# Tuning a minibinder against a VOC domain-containing protein

The target was a VOC domain-containing protein, a member of the vicinal oxygen chelate superfamily. Its binding site consisted mostly of β-strands, together with the N-terminus and a loop. All structures and outcomes described here are computer predictions, not measurements.

Target sequence: MTIDLFAGIAVREIGAAKAWYERFLGGPPAFLPNDEEAVWEIAEHRYVYIIEAPERAGHAVNTVFLEDLDPVIDGISARGIEPVERETYDNGVRKVTYNDPDGNEFGYGGGPAT

Starting binder, 72 residues: SEKAYVFFENEGKIMMLEVSELDEKFIRVLLQVFKNGEWITEKEYIFPKSGSIYIIDLPGGRIIEFRVIDHN

Here is the predicted structure of the unmutated complex.
Amino acid sequence: MTIDLFAGIAVREIGAAKAWYERFLGGPPAFLPNDEEAVWEIAEHRYVYIIEAPERAGHAVNTVFLEDLDPVIDGISARGIEPVERETYDNGVRKVTYNDPDGNEFGYGGGPAT
Amino acid sequence: SEKAYVFFENEGKIMMLEVSELDEKFIRVLLQVFKNGEWITEKEYIFPKSGSIYIIDLPGGRIIEFRVIDHN
Repeated sequence: MTIDLFAGIAVREIGAAKAWYERFLGGPPAFLPNDEEAVWEIAEHRYVYIIEAPERAGHAVNTVFLEDLDPVIDGISARGIEPVERETYDNGVRKVTYNDPDGNEFGYGGGPAT
Repeated sequence: SEKAYVFFENEGKIMMLEVSELDEKFIRVLLQVFKNGEWITEKEYIFPKSGSIYIIDLPGGRIIEFRVIDHN
């Protein structure tokens, strides 16, 4: 049995947020379930969605774990978005953190040990 | 096994949700913290399988929001 996982991000206004996440994630949503949501597929059976829910907007935390962070980070930077924090832990694991316009936190963790 | 993982950091702690099928009607979610090289379960949740949005409040005001849909 296979589970589809949808990580959710509450935003204040769907139109502006959709534009930001299209730029951040590097492509248009995979689908739009309704006028208040947009969904991206980030890996097989793994999705990220935004939902217009002003009452809880700006509080989400999500981290995507990758083996090689550099292509993803470089792509985001080329699209004009810079992280708010970069960390390298003692074991060589890296974490790069971004904030969307509503204050939601989205991070990428992992990367090769050199 | 059919497990999915959501990783995140909250207040300096590396954390994870381990999401799995419990049975035909329910999913199981373990909230885990990475301590001393090990994952330690802090809380267990049992949710019905549905399109419902699940929200877990974290210390410091952050949230984990997610949905789980059985692909089959």

The binder's sixth strand formed backbone hydrogen bonds with target Thr2, Asp4, Phe6, Gly8, His59 and Val61, while its first strand lay against target Leu5, Val61 and Phe65. Each candidate was made from, and compared with, the best design so far, called the parent.

## Candidate 1: V6L

With V6L, the design ranked far better. In the binder's first strand, Val6 had rested against target Leu5, whereas the longer leucine reached Ala7. Binder Ile14 also met target Phe65, although Phe7 lost its backbone hydrogen bond with target Thr63. Leucine may have fitted this nonpolar surface more comfortably than valine, which branches right beside the backbone. This candidate became the parent.

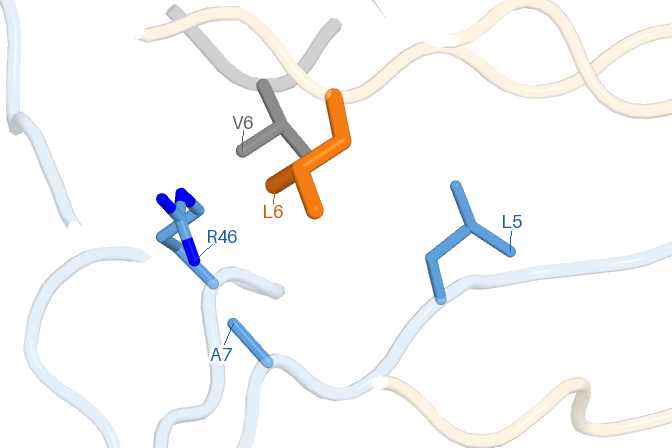
V6L beside target Leu5, Ala7 and Arg46, with the old side chain in gray, the new one in orange and target residues in blue. Throughout, dashed lines are the polar contacts of just the one model drawn; the discussion ignores those that don't recur across predictions.

## Candidate 2: L6A

L6A ranked about the same as the parent. Alanine touched target Leu5 instead of Ala7, and binder Phe7 regained its backbone bond with target Thr63. Since so small a residue sufficed, reaching Ala7 was unlikely to be the whole explanation for leucine's advantage over valine. Leu6 stayed.

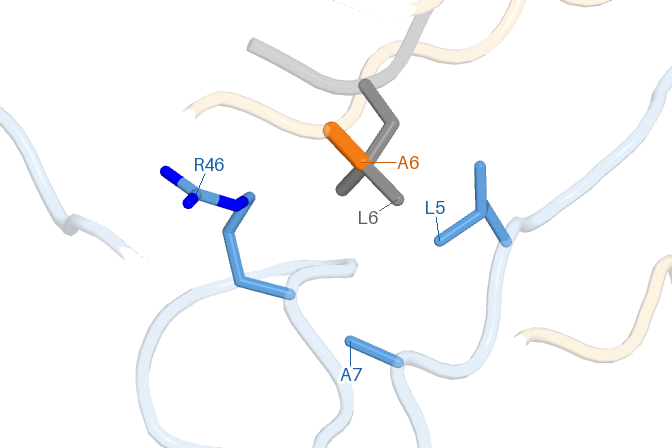
L6A with target Leu5, Ala7 and Arg46.

## Candidate 3: I64V

The I64V swap left the ranking essentially unchanged. Shortening this sixth-strand residue by one carbon removed most of its contact with target Val61, suggesting that the extra reach mattered little. The parent kept Ile64.

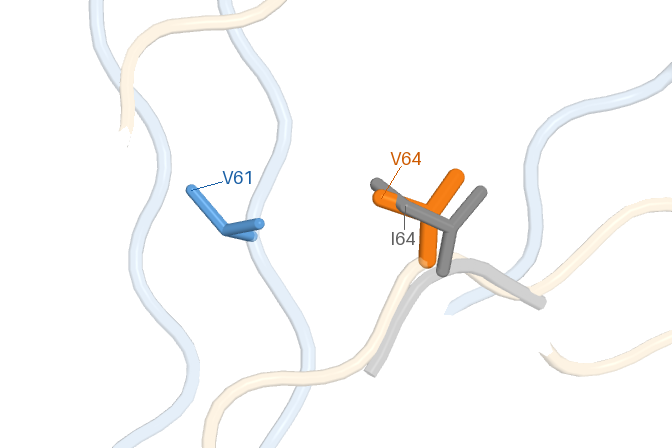
I64V next to target Val61.

## Candidate 4: Y5W and L6E

Together, Y5W and L6E ranked far worse. Binder position 5 only grazed target Leu5 with either ring, while Glu6 lay against Leu5 instead of Ala7. Pressing a charged carboxylate onto a nonpolar surface costs it favorable interactions with water, a plausible cause, but neither swap was tested alone. Both were dropped.

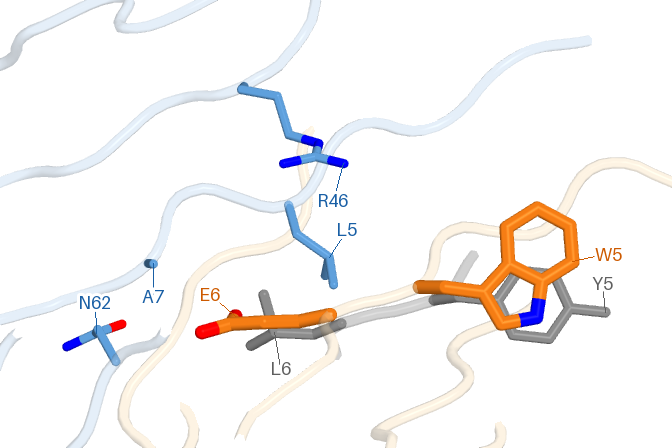
Y5W and L6E among target Leu5, Ala7, Arg46 and Asn62.

## Candidate 5: F8Y

F8Y ranked level with the parent. First-strand Phe8 had only brushed target Val61, Thr63 and Phe65, and tyrosine sat more closely against Val61 and Asn62. Meanwhile, binder Ile64 and Phe66 lost their respective contacts with target Val61 and Leu5, perhaps offsetting that gain. The swap was not kept.

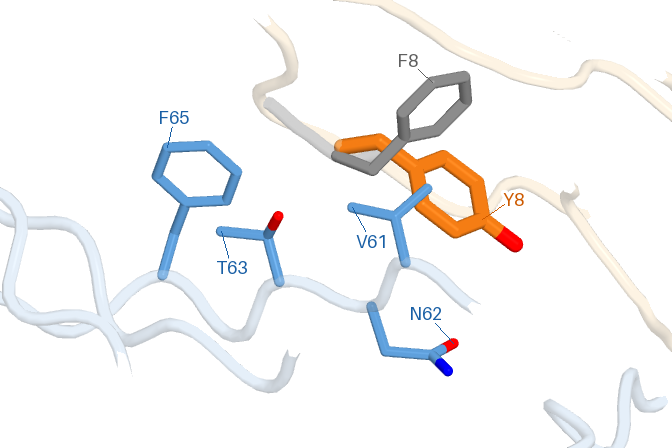
F8Y near target Val61, Asn62, Thr63 and Phe65.

## Candidate 6: E9Q and H71V

Combining E9Q with H71V made no real difference to the ranking. In the first strand, Gln9 gave up glutamate's salt bridge with target Lys95, but also removed a negative charge near target Glu105 and hydrogen-bonded to Tyr89. In the sixth, Val71 preserved histidine's backbone bond with target Thr2 and its contacts with Thr2 and Asp4. Gains and losses may have balanced, and the parent stood.

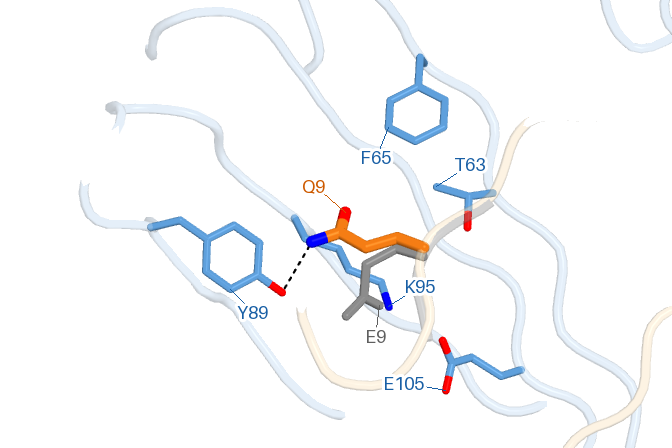
E9Q with target Thr63, Tyr89, Lys95 and Glu105.

## Candidate 7: M16R and V19I

The candidate carrying M16R and V19I ranked better. Both swaps lay in the binder's second strand. Position 16 had no lasting contact with the target before or after, and Ile19 kept valine's contact with target Leu5 but not Ile3.

The first strand changed too: Leu6 added target Leu5, Phe7 recovered its backbone bond with target Thr63, and Phe8 settled against target Val61. The benefit may therefore have been indirect, and it could not be assigned to either swap. Both passed into the new parent.

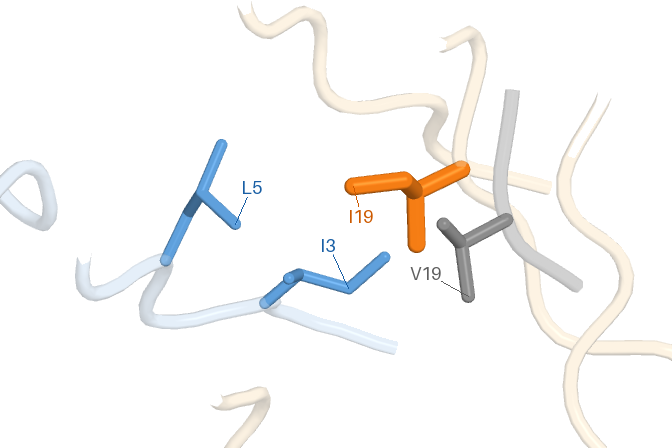
V19I alongside target Ile3 and Leu5.

## Candidate 8: N72T

N72T ranked much like the parent. The binder's last residue skimmed target Thr2 as asparagine and Met1 as threonine, so it probably contributed little either way. Asn72 remained.

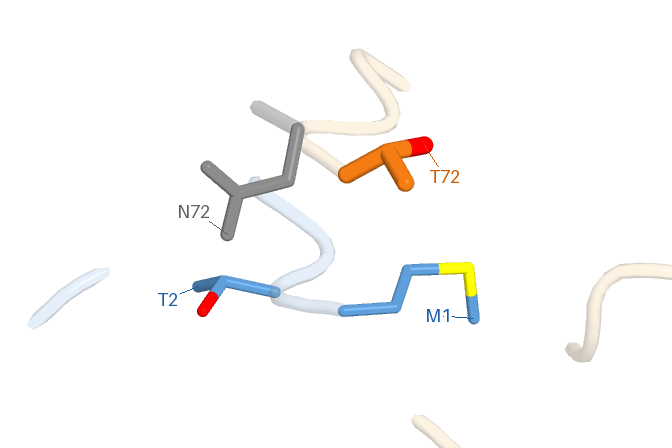
N72T near target Met1 and Thr2.

## Candidate 9: F8Y

Made in the parent that now carried Arg16 and Ile19, F8Y ranked worse. Either ring lay against target Val61, so tyrosine added no contact of its own. Binder Glu9 came close to the similarly charged target Glu105, but the contacts did not clearly explain the decline. The same swap had been neutral earlier, suggesting that its effect depended on the surrounding sequence. Phe8 stayed.

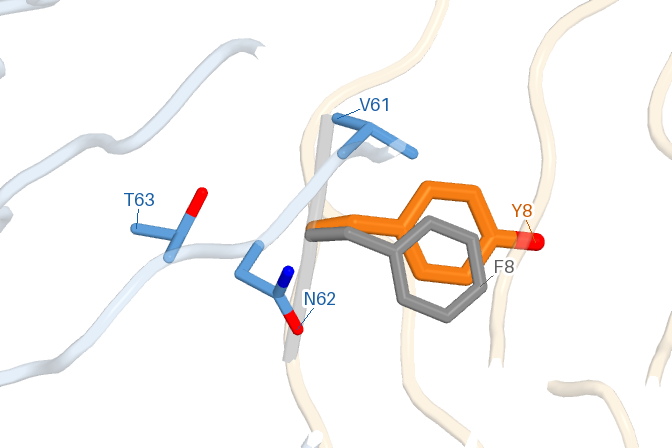
F8Y with target Val61, Asn62 and Thr63.

## Candidate 10: L6V

Restoring valine through L6V ranked worse. Binder position 6 held on to target Leu5 but lost Ala7, and binder Ala4 and Arg67 lost contact with target Ile3 and Phe6, respectively. Because alanine had been tolerated in an earlier parent, valine's branched shape seemed a likelier problem than its short reach. Leucine was retained.

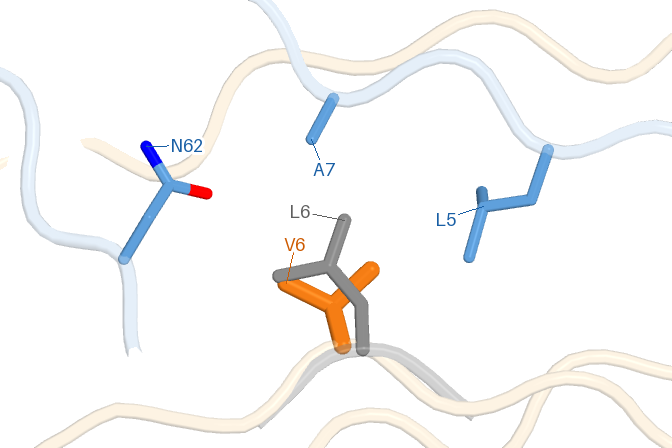
L6V beside target Leu5, Ala7 and Asn62.

## Candidate 11: E65Y

E65Y ranked far worse than the parent. On the sixth strand, Glu65 had formed a salt bridge with target Arg56 and a hydrogen bond to Tyr49. Tyrosine kept the backbone bond with target Gly8 and spread across Ala10, Arg56 and Ala60, but lost those polar side-chain interactions. Broader contact apparently could not replace a well-placed negative charge, and the swap was discarded.

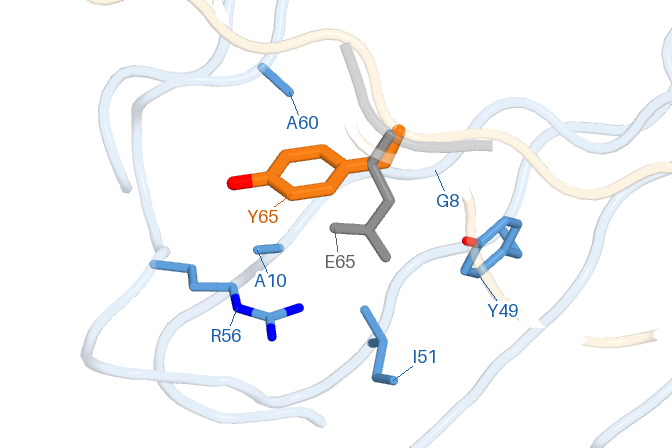
E65Y among target Gly8, Ala10, Tyr49, Arg56 and Ala60.

## Candidate 12: F7I and L58M

The ranking held steady with F7I and L58M. Like phenylalanine, first-strand Ile7 leaned on target Phe65 and bonded through its backbone to Thr63. Fifth-strand position 58 went from a glancing contact with target Val61 to no consistent one. Elsewhere, binder Glu2 gained a salt bridge with target Arg46, while binder Ile63 lost its backbone bond with Val61. Neither swap was carried forward.

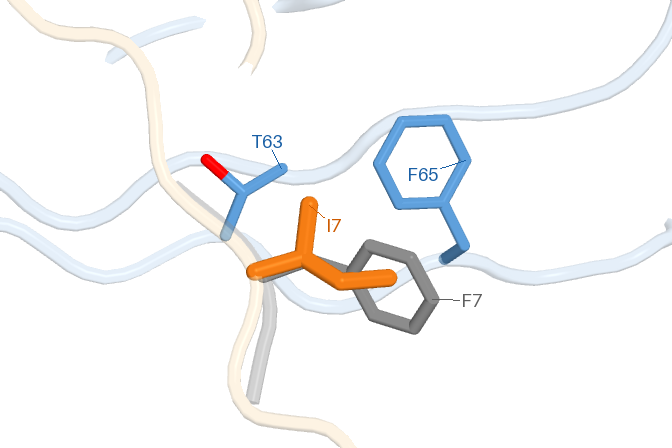
F7I next to target Thr63 and Phe65.

## Candidate 13: I69V

I69V ranked on a par with the parent. Valine maintained the sixth strand's backbone bond with target Asp4 and still reached Phe6, so the smaller nonpolar residue seemed sufficient. The parent kept Ile69.

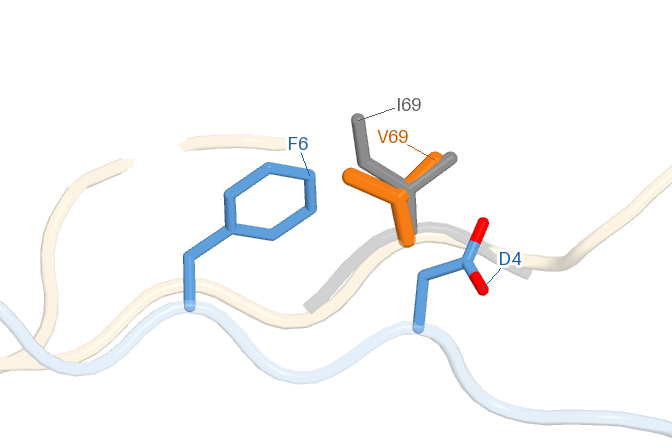
I69V with target Asp4 and Phe6.

## Candidate 14: F66R

After F66R, the design ranked far worse. Sixth-strand Phe66 had rested against target Leu5, but the arginine variant could not be placed reliably on the target, leaving its contacts unknown. Introducing a charge into this nonpolar patch may have disrupted the interface or the binder's own fold. Phe66 stayed.

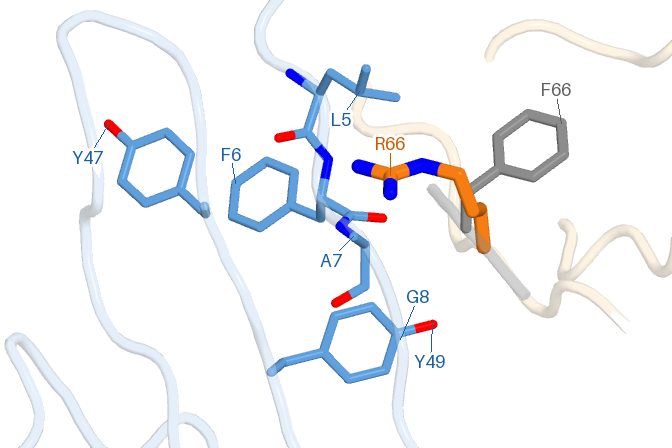
F66R, overlaid on the parent's pose, near target Leu5, Phe6, Ala7 and Tyr49.

## Candidate 15: F7L

The F7L candidate ranked worse. Leu7 still touched target Phe65 but lost the backbone bond with Thr63, and its neighbors Leu6 and Phe8 lost target Ala7 and Val61, respectively. Phenylalanine and isoleucine both favor β-strands more than leucine does, so they may have held this stretch in better shape. The swap was dropped.

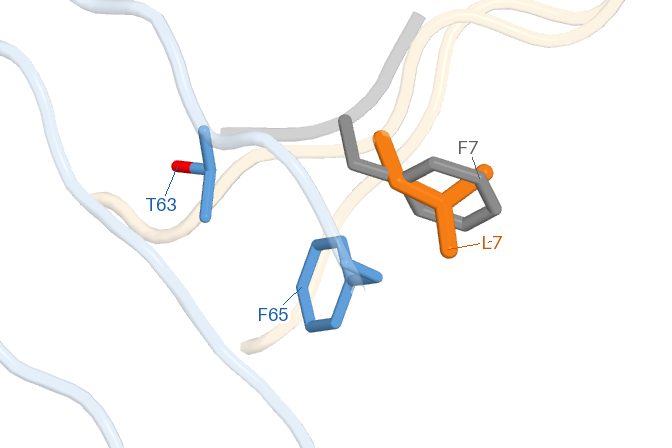
F7L beside target Thr63 and Phe65.

## Candidate 16: D70F

D70F ranked better than the parent. Near the end of the sixth strand, Asp70 had touched target Met1, whereas phenylalanine covered both Met1 and Ile3. Binder Val68 also gained contact with target Leu5. An aromatic ring probably suited these hydrophobic side chains better than a carboxylate did, and this candidate became the parent.

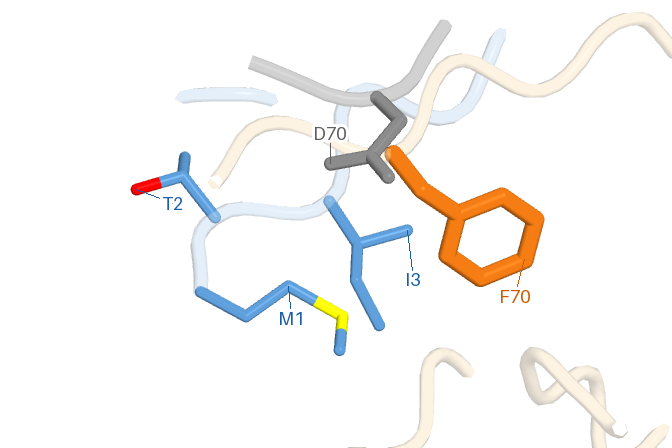
D70F with target Met1, Thr2 and Ile3.

## Candidate 17: I63K

I63K ranked neither better nor worse. Lysine preserved the sixth strand's backbone bonds with target His59 and Val61 and still lay against His59. This position appeared to work largely through its backbone, which would explain why a charge was tolerated. Ile63 remained.

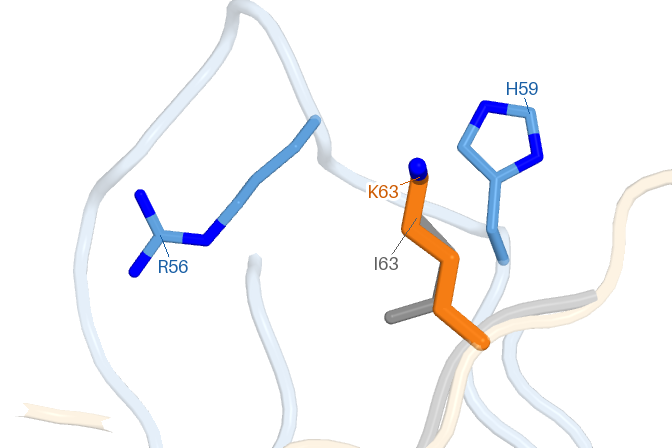
I63K near target Arg56 and His59.

## The best design: V6L, M16R, V19I and D70F

Candidate 16 was the best design overall. It ranked far better than the start, and its interface was predicted with confidence.

Final sequence: SEKAYLFFENEGKIMRLEISELDEKFIRVLLQVFKNGEWITEKEYIFPKSGSIYIIDLPGGRIIEFRVIFHN

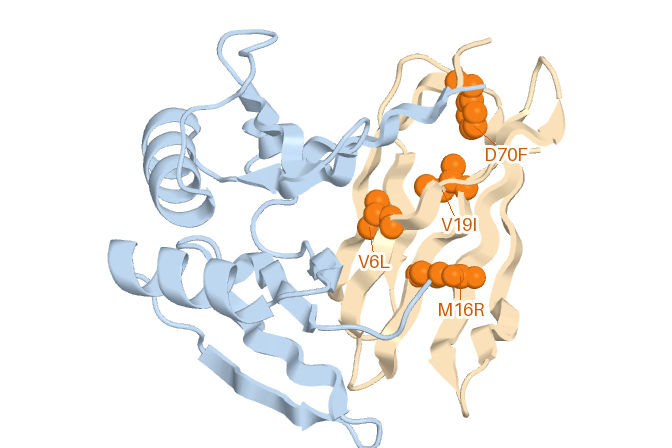
The whole final complex, with the target in pale blue, the binder in pale orange and the side chains changed by V6L, M16R, V19I and D70F as orange spheres.

## What this target wants from a binder

The predictions favored a binder that paired with the target's backbone through positions 63, 65, 67, 69 and 71, and through position 7 at target Thr63. Some of these tolerated other side chains, including lysine at 63 and valine at 69. Position 65 favored glutamate, placed to meet target Arg56 and Tyr49. Binder Arg62 and Arg67 formed salt bridges with target Glu105 and Glu37, respectively, but were never varied.

Against the nonpolar surface of target Met1, Ile3, Leu5 and Ala7, the predictions favored hydrophobic partners: phenylalanine at binder positions 66 and 70, and leucine at 6, where alanine also served. Phenylalanine suited positions 7 and 8, facing target Phe65 and Val61, and Arg16 and Ile19 were favored as a pair.

The choices most damaging to predicted binding were arginine at 66, tyrosine at 65, and glutamate at 6 combined with tryptophan at 5. The predictions also disfavored subtler changes in the first strand: valine at 6, leucine at 7 and, once Arg16 and Ile19 were present, tyrosine at 8.